# Fitting an antibody to a putative bacterial acyl carrier protein

The site on this putative bacterial acyl carrier protein poses a problem of mixed chemistry. Its surface is mostly helical, with leucine, alanine and phenylalanine lying among glutamate, arginine and glutamine. A binder has to cover nonpolar groups while compensating any polar group it takes away from water. Here the binder is an antibody Fv. All structures and outcomes below are computed rather than measured, and real binding may differ.

Target sequence: MELHERLEALFREVFDDERLVLTDETTARDISKWDSLAHINLMFSLEQAFGVRFKGNELADMKNIGELKAFLQAQQLR

Starting antibody: VH: QVQLVQSGAEVKKPGSSVKVSCKASGGSFNNLDHHWVRQAPGQGLEWIGRIFPLLGEANYNQKFKGRATITADKSTSTAYMELSSLRSEDTAVYYCARNGDGPSRAAEYWGQGTLVTVSS VL: QIQLTQSPSSLSASVGDRVTITCSASSSVGFFYWYQQKPGKAPKAWIYYTDNLLSGVPSRFSGSGSGTDYTLTISSLQPEDFATYYCQQSTSLPSTFGGGTKVEIK

The predicted pose of the binder on its target:
Amino acid sequence: MELHERLEALFREVFDDERLVLTDETTARDISKWDSLAHINLMFSLEQAFGVRFKGNELADMKNIGELKAFLQAQQLR
Amino acid sequence: QVQLVQSGAEVKKPGSSVKVSCKASGGSFNNLDHHWVRQAPGQGLEWIGRIFPLLGEANYNQKFKGRATITADKSTSTAYMELSSLRSEDTAVYYCARNGDGPSRAAEYWGQGTLVTVSS
Amino acid sequence: QIQLTQSPSSLSASVGDRVTITCSASSSVGFFYWYQQKPGKAPKAWIYYTDNLLSGVPSRFSGSGSGTDYTLTISSLQPEDFATYYCQQSTSLPSTFGGGTKVEIK
């Protein structure tokens, strides 16, 4: 499964929205259910799925999905 | 309270297959890594592979690739590990383990183990 | 795959002794753990991310290290610390364990 497809599937599960669509320009503001609890759950799910660790506010400081993809691609993905 | 309960001990002949189950209760299943680890009698721990049930994605120790199959059933919160073409050196206790959902990300929760004995 | 070499493979020490177990990786690791296992039981996560103790782990345990060289230390060995200790890395798949260090009380 390609990285974008993996992220869409993961986001759909975390936000309980089977119709959620991601683009590289998608931001947290575009996802209304993205509150503090969802952010923690998303962070944990990404770390588990991809074998990465977000330091401090790294995830929150990413501008959009494009930046998240770049971060993940720079890692040794699972 | 998180519990992992594994299927019972098995005695198998060389060349056959075994499928061990691991039912999770008392916590999250889908968004956490589930691992399979074995330990031969008097030996150390050996990682077999993992699955991330949310995506259905599994990764294997190359030693077991081609013989090991790890799957998860999200509807029953149950992970499975099947090992084929069994040999006497596959005699071991097989553990399932789940990562913690806190800061550790370590395999914090372990099943009771399933003894698989391969003998002619 | 990253090989982990634990040293020593076993040791015998008296109650109150300082015990040090080492683990060397064949290449640099970032996600490094210690597990305790008692005979007949599943392993228990003991130390995560090099130096953080899991809940319920006594403060006499500590971890240290970076890159390829890691250490578990018991500052004052107690009878309940009789166990085998395993290091683990999960930086790179496959995840790997060290060969274990069996700690025996004299």

Antibody residues carry H: for the heavy chain or L: for the light chain, and residues without a prefix belong to the target. Numbering is sequential along each chain. Each mutant is compared with the parent, meaning the best design so far.

1. With H:Leu32Val, affinity for the target is predicted to increase. The leucine, in CDR-H1, only grazes Gln48, whereas the valine rests against Phe44. Elsewhere, H:Leu55 shifts from Ala9 to Arg6, and H:Phe52 loses contact with Ser45. The shorter, branched side chain may let the loop settle more comfortably against the helix. This mutant becomes the parent.

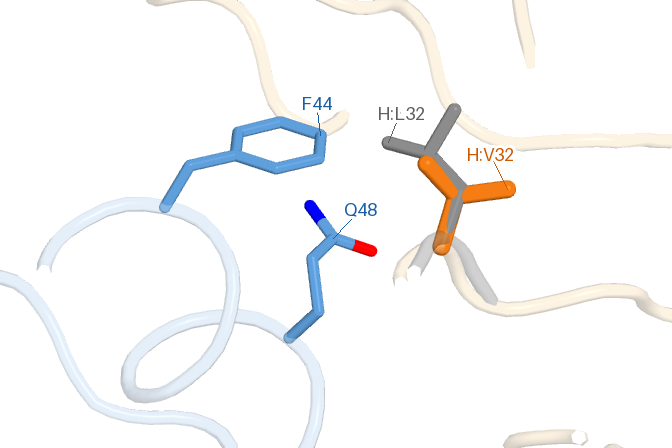
H:Leu32Val is shown near Phe44 and Gln48, with the old side chain in gray, the new one in orange and target residues in blue. In every panel, a dashed line is a polar contact in that particular model; the text counts only contacts that most of the models share.

2. H:Asn99His, in CDR-H3, weakens predicted binding. The asparagine hydrogen-bonds to Gln48, and the histidine both bonds to that residue and packs against it. The contacts therefore do not explain the loss, although a rigid ring may be harder to accommodate than a small amide. The parent keeps H:Asn99.

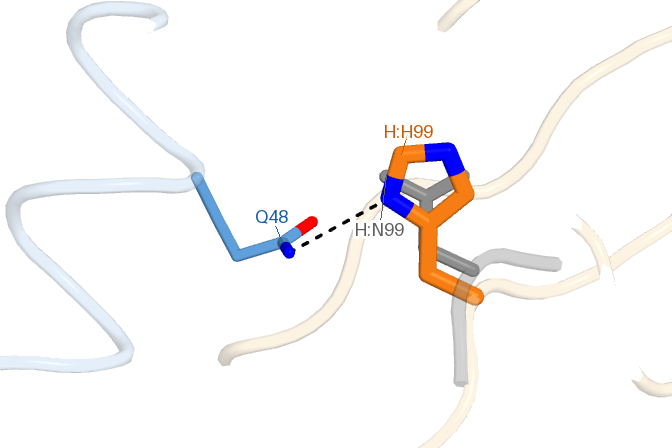
H:Asn99His is shown beside target Gln48.

3. When you put H:Asn31Ile + H:Asp33Leu into CDR-H1, modelled affinity rises. H:Ile31 trades the asparagine's hydrogen bond to Ser45 for packing against Glu13. H:Leu33 gives up the aspartate's salt bridge with Arg78, keeps the backbone hydrogen bond to Gln48 and adds packing there. H:Asn30 now meets Glu13, and H:Pro103 meets Phe44. Meanwhile, L:Leu93 leaves Arg78, and H:Arg50 loses both its bond to the Gln48 backbone and its unfavorable closeness to Arg78. Polar side chains have carbon stems, and covering those of Glu13 and Gln48 may be worth more than the lost polar bonds. Neither swap can be credited alone, and both are carried forward.

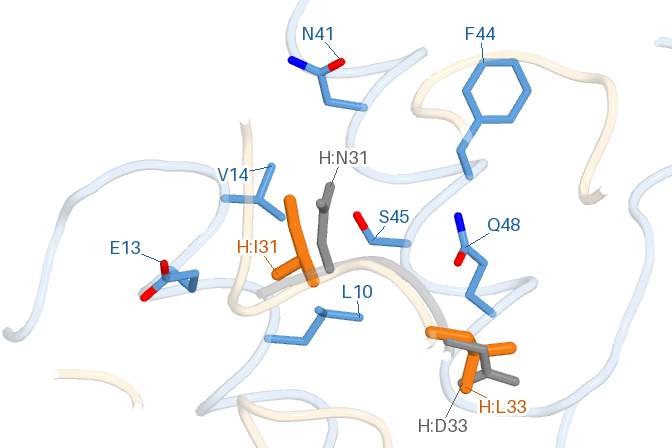
H:Asn31Ile + H:Asp33Leu is shown with target Leu10, Glu13, Val14, Asn41, Phe44, Ser45 and Gln48.

4. The H:Leu55Val + H:Gly102Arg mutant is predicted to lose a great deal of affinity. In the parent, H:Leu55 of CDR-H2 lies against Arg6, and H:Gly102 of CDR-H3 just brushes Phe44. The mutant cannot be placed reliably on the target, so its contacts are unknown. Valine may be too short, or arginine too bulky and charged beside a phenyl ring. Both swaps are dropped.

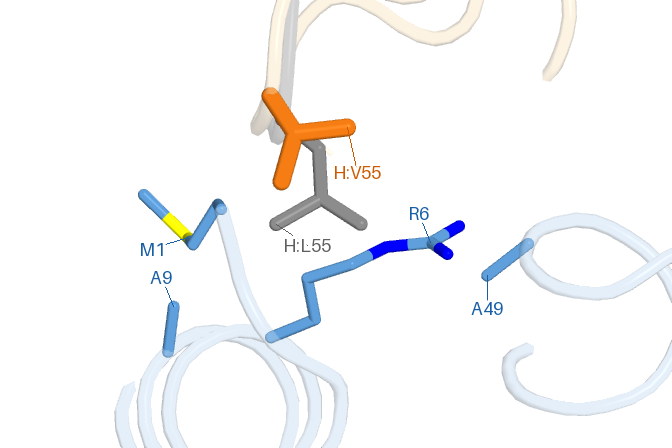
The H:Leu55Val swap is shown with target Met1, Arg6, Ala9 and Ala49.

5. Swapped into the parent, H:Arg105Glu leaves computed binding about the same. This CDR-H3 arginine packs against Glu47, forms a salt bridge with it and hydrogen-bonds to the Val52 backbone. Glutamate loses these contacts and puts a negative charge near Glu47, so the contacts do not account for the result. Perhaps water screens the charges here. The parent is unchanged.

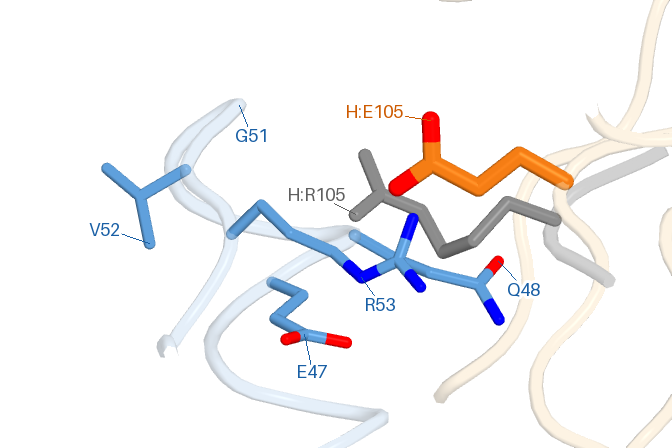
H:Arg105Glu is shown with target Glu47, Gln48, Gly51, Val52 and Arg53.

6. The H:Val32Thr + H:Leu55Val mutant is expected to bind far less tightly than the parent. Before the swaps, H:Val32 sits against Gln48 and H:Leu55 against Arg6. Afterward, no trustworthy arrangement of the complex emerges. H:Leu55Val also appears in mutant 4, which makes it a suspect, but it is not isolated in either case. Threonine's hydroxyl could also be costly at a packed position. Neither swap is kept.

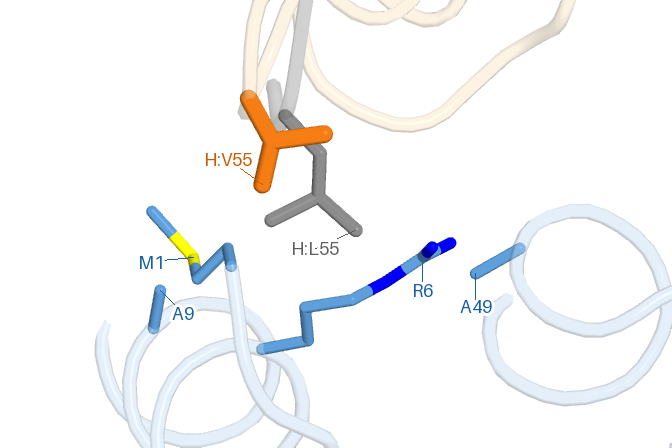
The H:Leu55Val swap of this pair is shown near target Met1, Arg6, Ala9 and Ala49.

7. With L:Phe31Trp, affinity is predicted to stay roughly where it is. The phenylalanine, in CDR-L1, leans on Arg53, and the larger tryptophan also reaches Gly51 and Val52. Covering more of this target loop brings no evident gain, possibly because the added contact is shallow. The parent keeps L:Phe31.

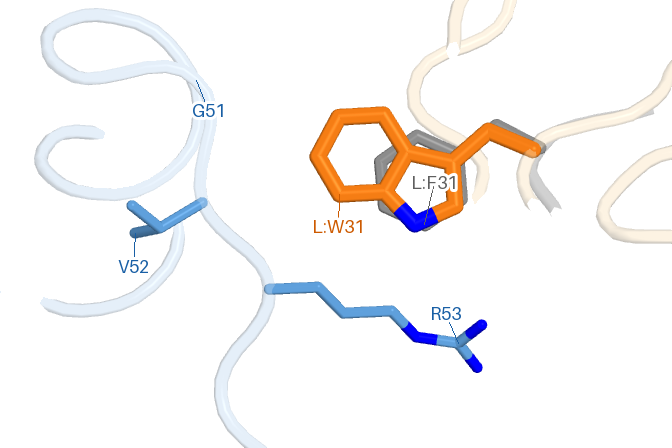
L:Phe31Trp is shown beside target Gly51, Val52 and Arg53.

8. H:Leu55Phe, in CDR-H2, strengthens predicted binding. Leucine contacts Arg6, while phenylalanine keeps that contact and extends to Ala49 and Phe50. The ring plausibly fills a nonpolar space between helices that leucine cannot span. Around it, H:Ile31 gains Leu10 as H:Phe52 loses it, H:Leu54 gains Ala9, and H:Gly100 forms a backbone hydrogen bond to Gln48. This mutant becomes the parent.

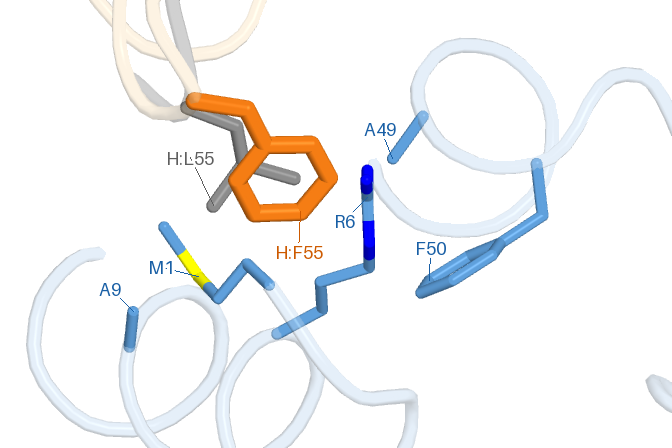
H:Leu55Phe is shown with target Met1, Arg6, Ala9, Ala49 and Phe50.

9. When you put H:Asn99Asp into the binder, modelled affinity falls. Asparagine bonds to Gln48 and packs against it, but aspartate hardly reaches it, and H:Val32 loses its Gln48 contact too. Aspartate has nearly the same shape, yet it is charged and cannot donate a side-chain hydrogen bond. Together with the histidine mutant, this suggests that both small size and a neutral amide matter. H:Asn99 stays.

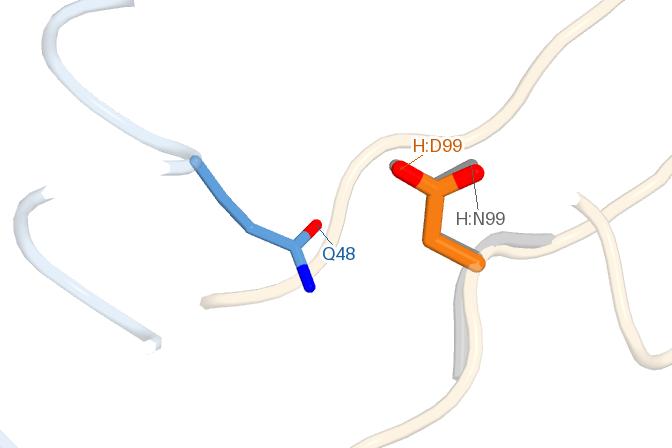
H:Asn99Asp is shown beside target Gln48.

10. The H:Gly102Leu mutant loses predicted affinity. Where glycine only skims Phe44, leucine packs against Ile40 and Phe44, and H:Phe52 regains Leu10. However, H:Gly100 loses its backbone bond to Gln48, and H:Pro103 comes away from Phe44. Glycine may permit a CDR-H3 shape that serves those neighbors, so a side chain here could cost more than it adds. The swap is dropped.

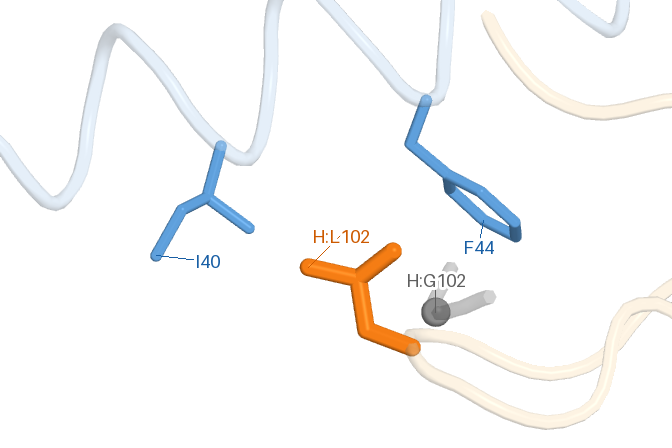
H:Gly102Leu is shown with target Ile40 and Phe44.

11. Swapped into the parent, H:Leu54Val does not appreciably alter computed binding. This CDR-H2 leucine covers Ala9 and Leu10, while valine covers Ala9 and Glu13. H:Phe52 moves from Gln48 to Leu10, H:Ile31 picks up Ser45, and H:Glu57 hydrogen-bonds to the Met1 backbone. The neighbors appear to compensate for the smaller side chain. The parent keeps H:Leu54.

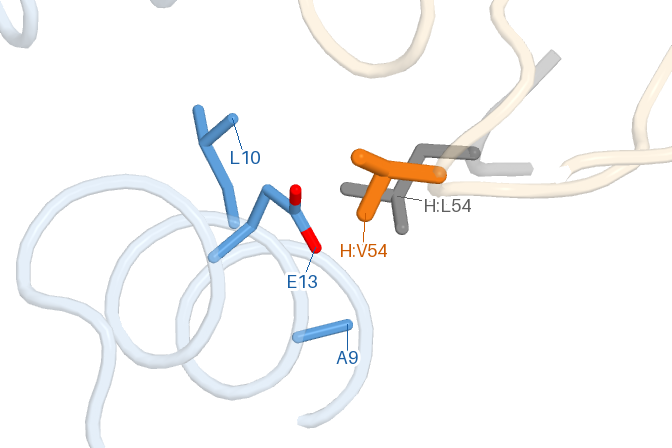
H:Leu54Val is shown with target Ala9, Leu10 and Glu13.

12. The H:Leu54Thr + H:Phe55Met mutant is expected to bind less tightly than the parent. Threonine holds Ala9 but releases Leu10. Methionine touches Met1 and Arg6 but gives up the ring's contacts with Ala49 and Phe50. H:Phe52 replaces H:Ile31 against Leu10, and H:Glu57 gains packing against Arg6. Poorer coverage of the nonpolar patch is a likely cause, though the two swaps' shares cannot be separated. Neither is kept.

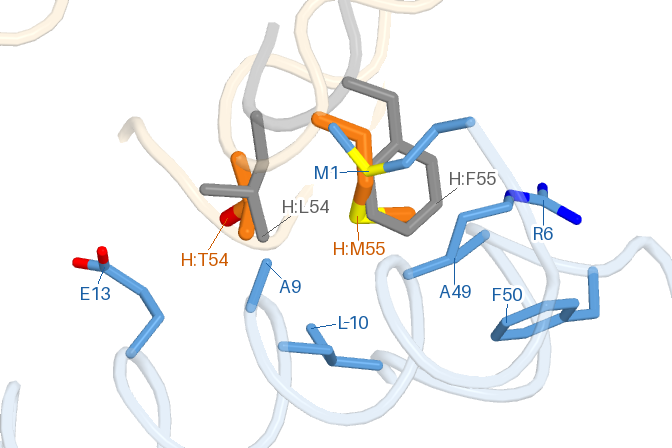
H:Leu54Thr + H:Phe55Met is shown with target Met1, Arg6, Ala9, Leu10, Glu13, Ala49 and Phe50.

13. With H:Phe52Gln + H:Glu57Trp, affinity is predicted to decrease sharply. In the parent's CDR-H2, H:Phe52 lies over Gln48 and Ala49, and H:Glu57 forms a salt bridge with Arg6. The mutant's placement is too uncertain to read contacts from. Losing the ring, losing the charge pair or adding tryptophan's bulk could each contribute. The parent stands.

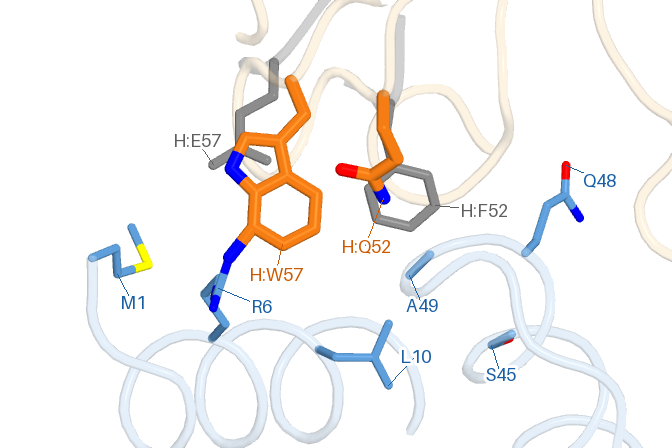
H:Phe52Gln + H:Glu57Trp is shown with target Met1, Arg6, Leu10, Ser45, Gln48 and Ala49.

14. H:Asn30Asp, in CDR-H1, weakens predicted binding. Asparagine hydrogen-bonds to Glu13 and rests against it. Aspartate loses those contacts and sets one carboxylate near another, so repulsion probably adds to the cost of the missing bond. The swap is dropped.

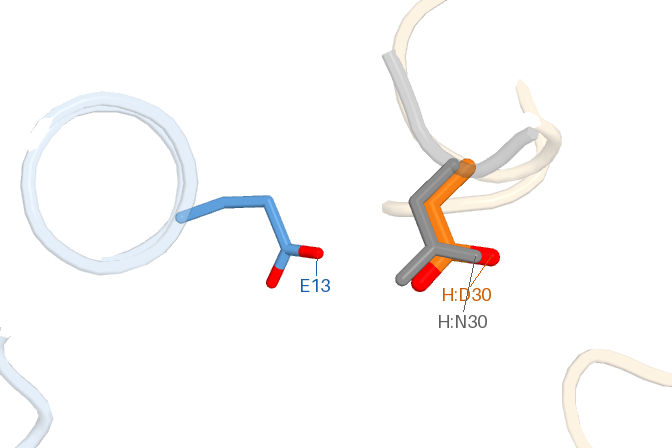
H:Asn30Asp is shown beside target Glu13.

15. When you put H:Asn30Ser into the binder, modelled affinity roughly holds. Serine no longer packs against Glu13, but it keeps the hydrogen bond. Set beside the aspartate result, this suggests that a neutral donor matters more here than the exact shape. The parent keeps H:Asn30.

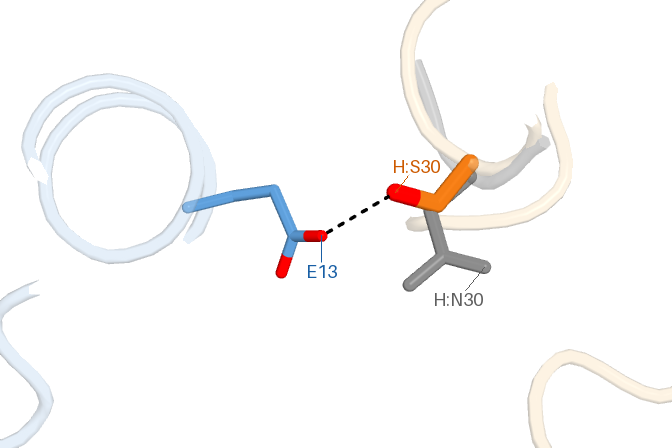
H:Asn30Ser is shown beside target Glu13.

The best design overall is mutant 8, which carries H:Asn31Ile + H:Leu32Val + H:Asp33Leu + H:Leu55Phe. It is predicted to bind far better than the starting antibody, and its interface is modelled with confidence.

Final antibody: VH: QVQLVQSGAEVKKPGSSVKVSCKASGGSFNIVLHHWVRQAPGQGLEWIGRIFPLFGEANYNQKFKGRATITADKSTSTAYMELSSLRSEDTAVYYCARNGDGPSRAAEYWGQGTLVTVSS VL: QIQLTQSPSSLSASVGDRVTITCSASSSVGFFYWYQQKPGKAPKAWIYYTDNLLSGVPSRFSGSGSGTDYTLTISSLQPEDFATYYCQQSTSLPSTFGGGTKVEIK

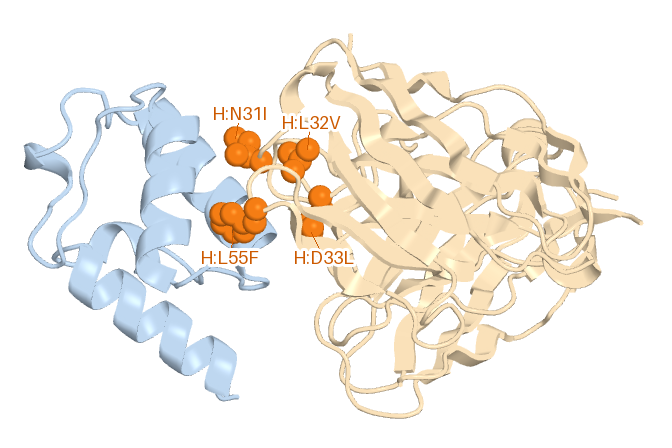
The whole final complex is shown with the target in pale blue, the binder in pale orange and the side chains that differ from the start as orange spheres.

The predictions favor an interface carried mainly by the heavy chain and centered on Gln48. H:Val32, H:Leu33 and H:Phe52 pack around that glutamine, while H:Asn99 and backbone bonds from H:Leu33 and H:Gly100 supply its polar partners. Along the target's first helix, they favor a neutral hydrogen-bond donor at H:30 and aliphatic side chains at H:31 and H:54, although the evidence for H:Ile31 is shared with H:Leu33. At H:55 they favor an aromatic ring reaching from Arg6 to Ala49 and Phe50.

The predictions argue against an acid at H:30, histidine or aspartate at H:99, and bulk in place of H:Gly102. They also advise caution with valine at H:55 and with replacing H:Phe52 and H:Glu57, though those large losses come from paired swaps. H:105 tolerates a charge reversal and L:31 a larger ring, without evident gain. Above all, the predictions favor covering the nonpolar surface of the helices while preserving the hydrogen bonds from CDR-H1 and CDR-H3 to Glu13 and Gln48.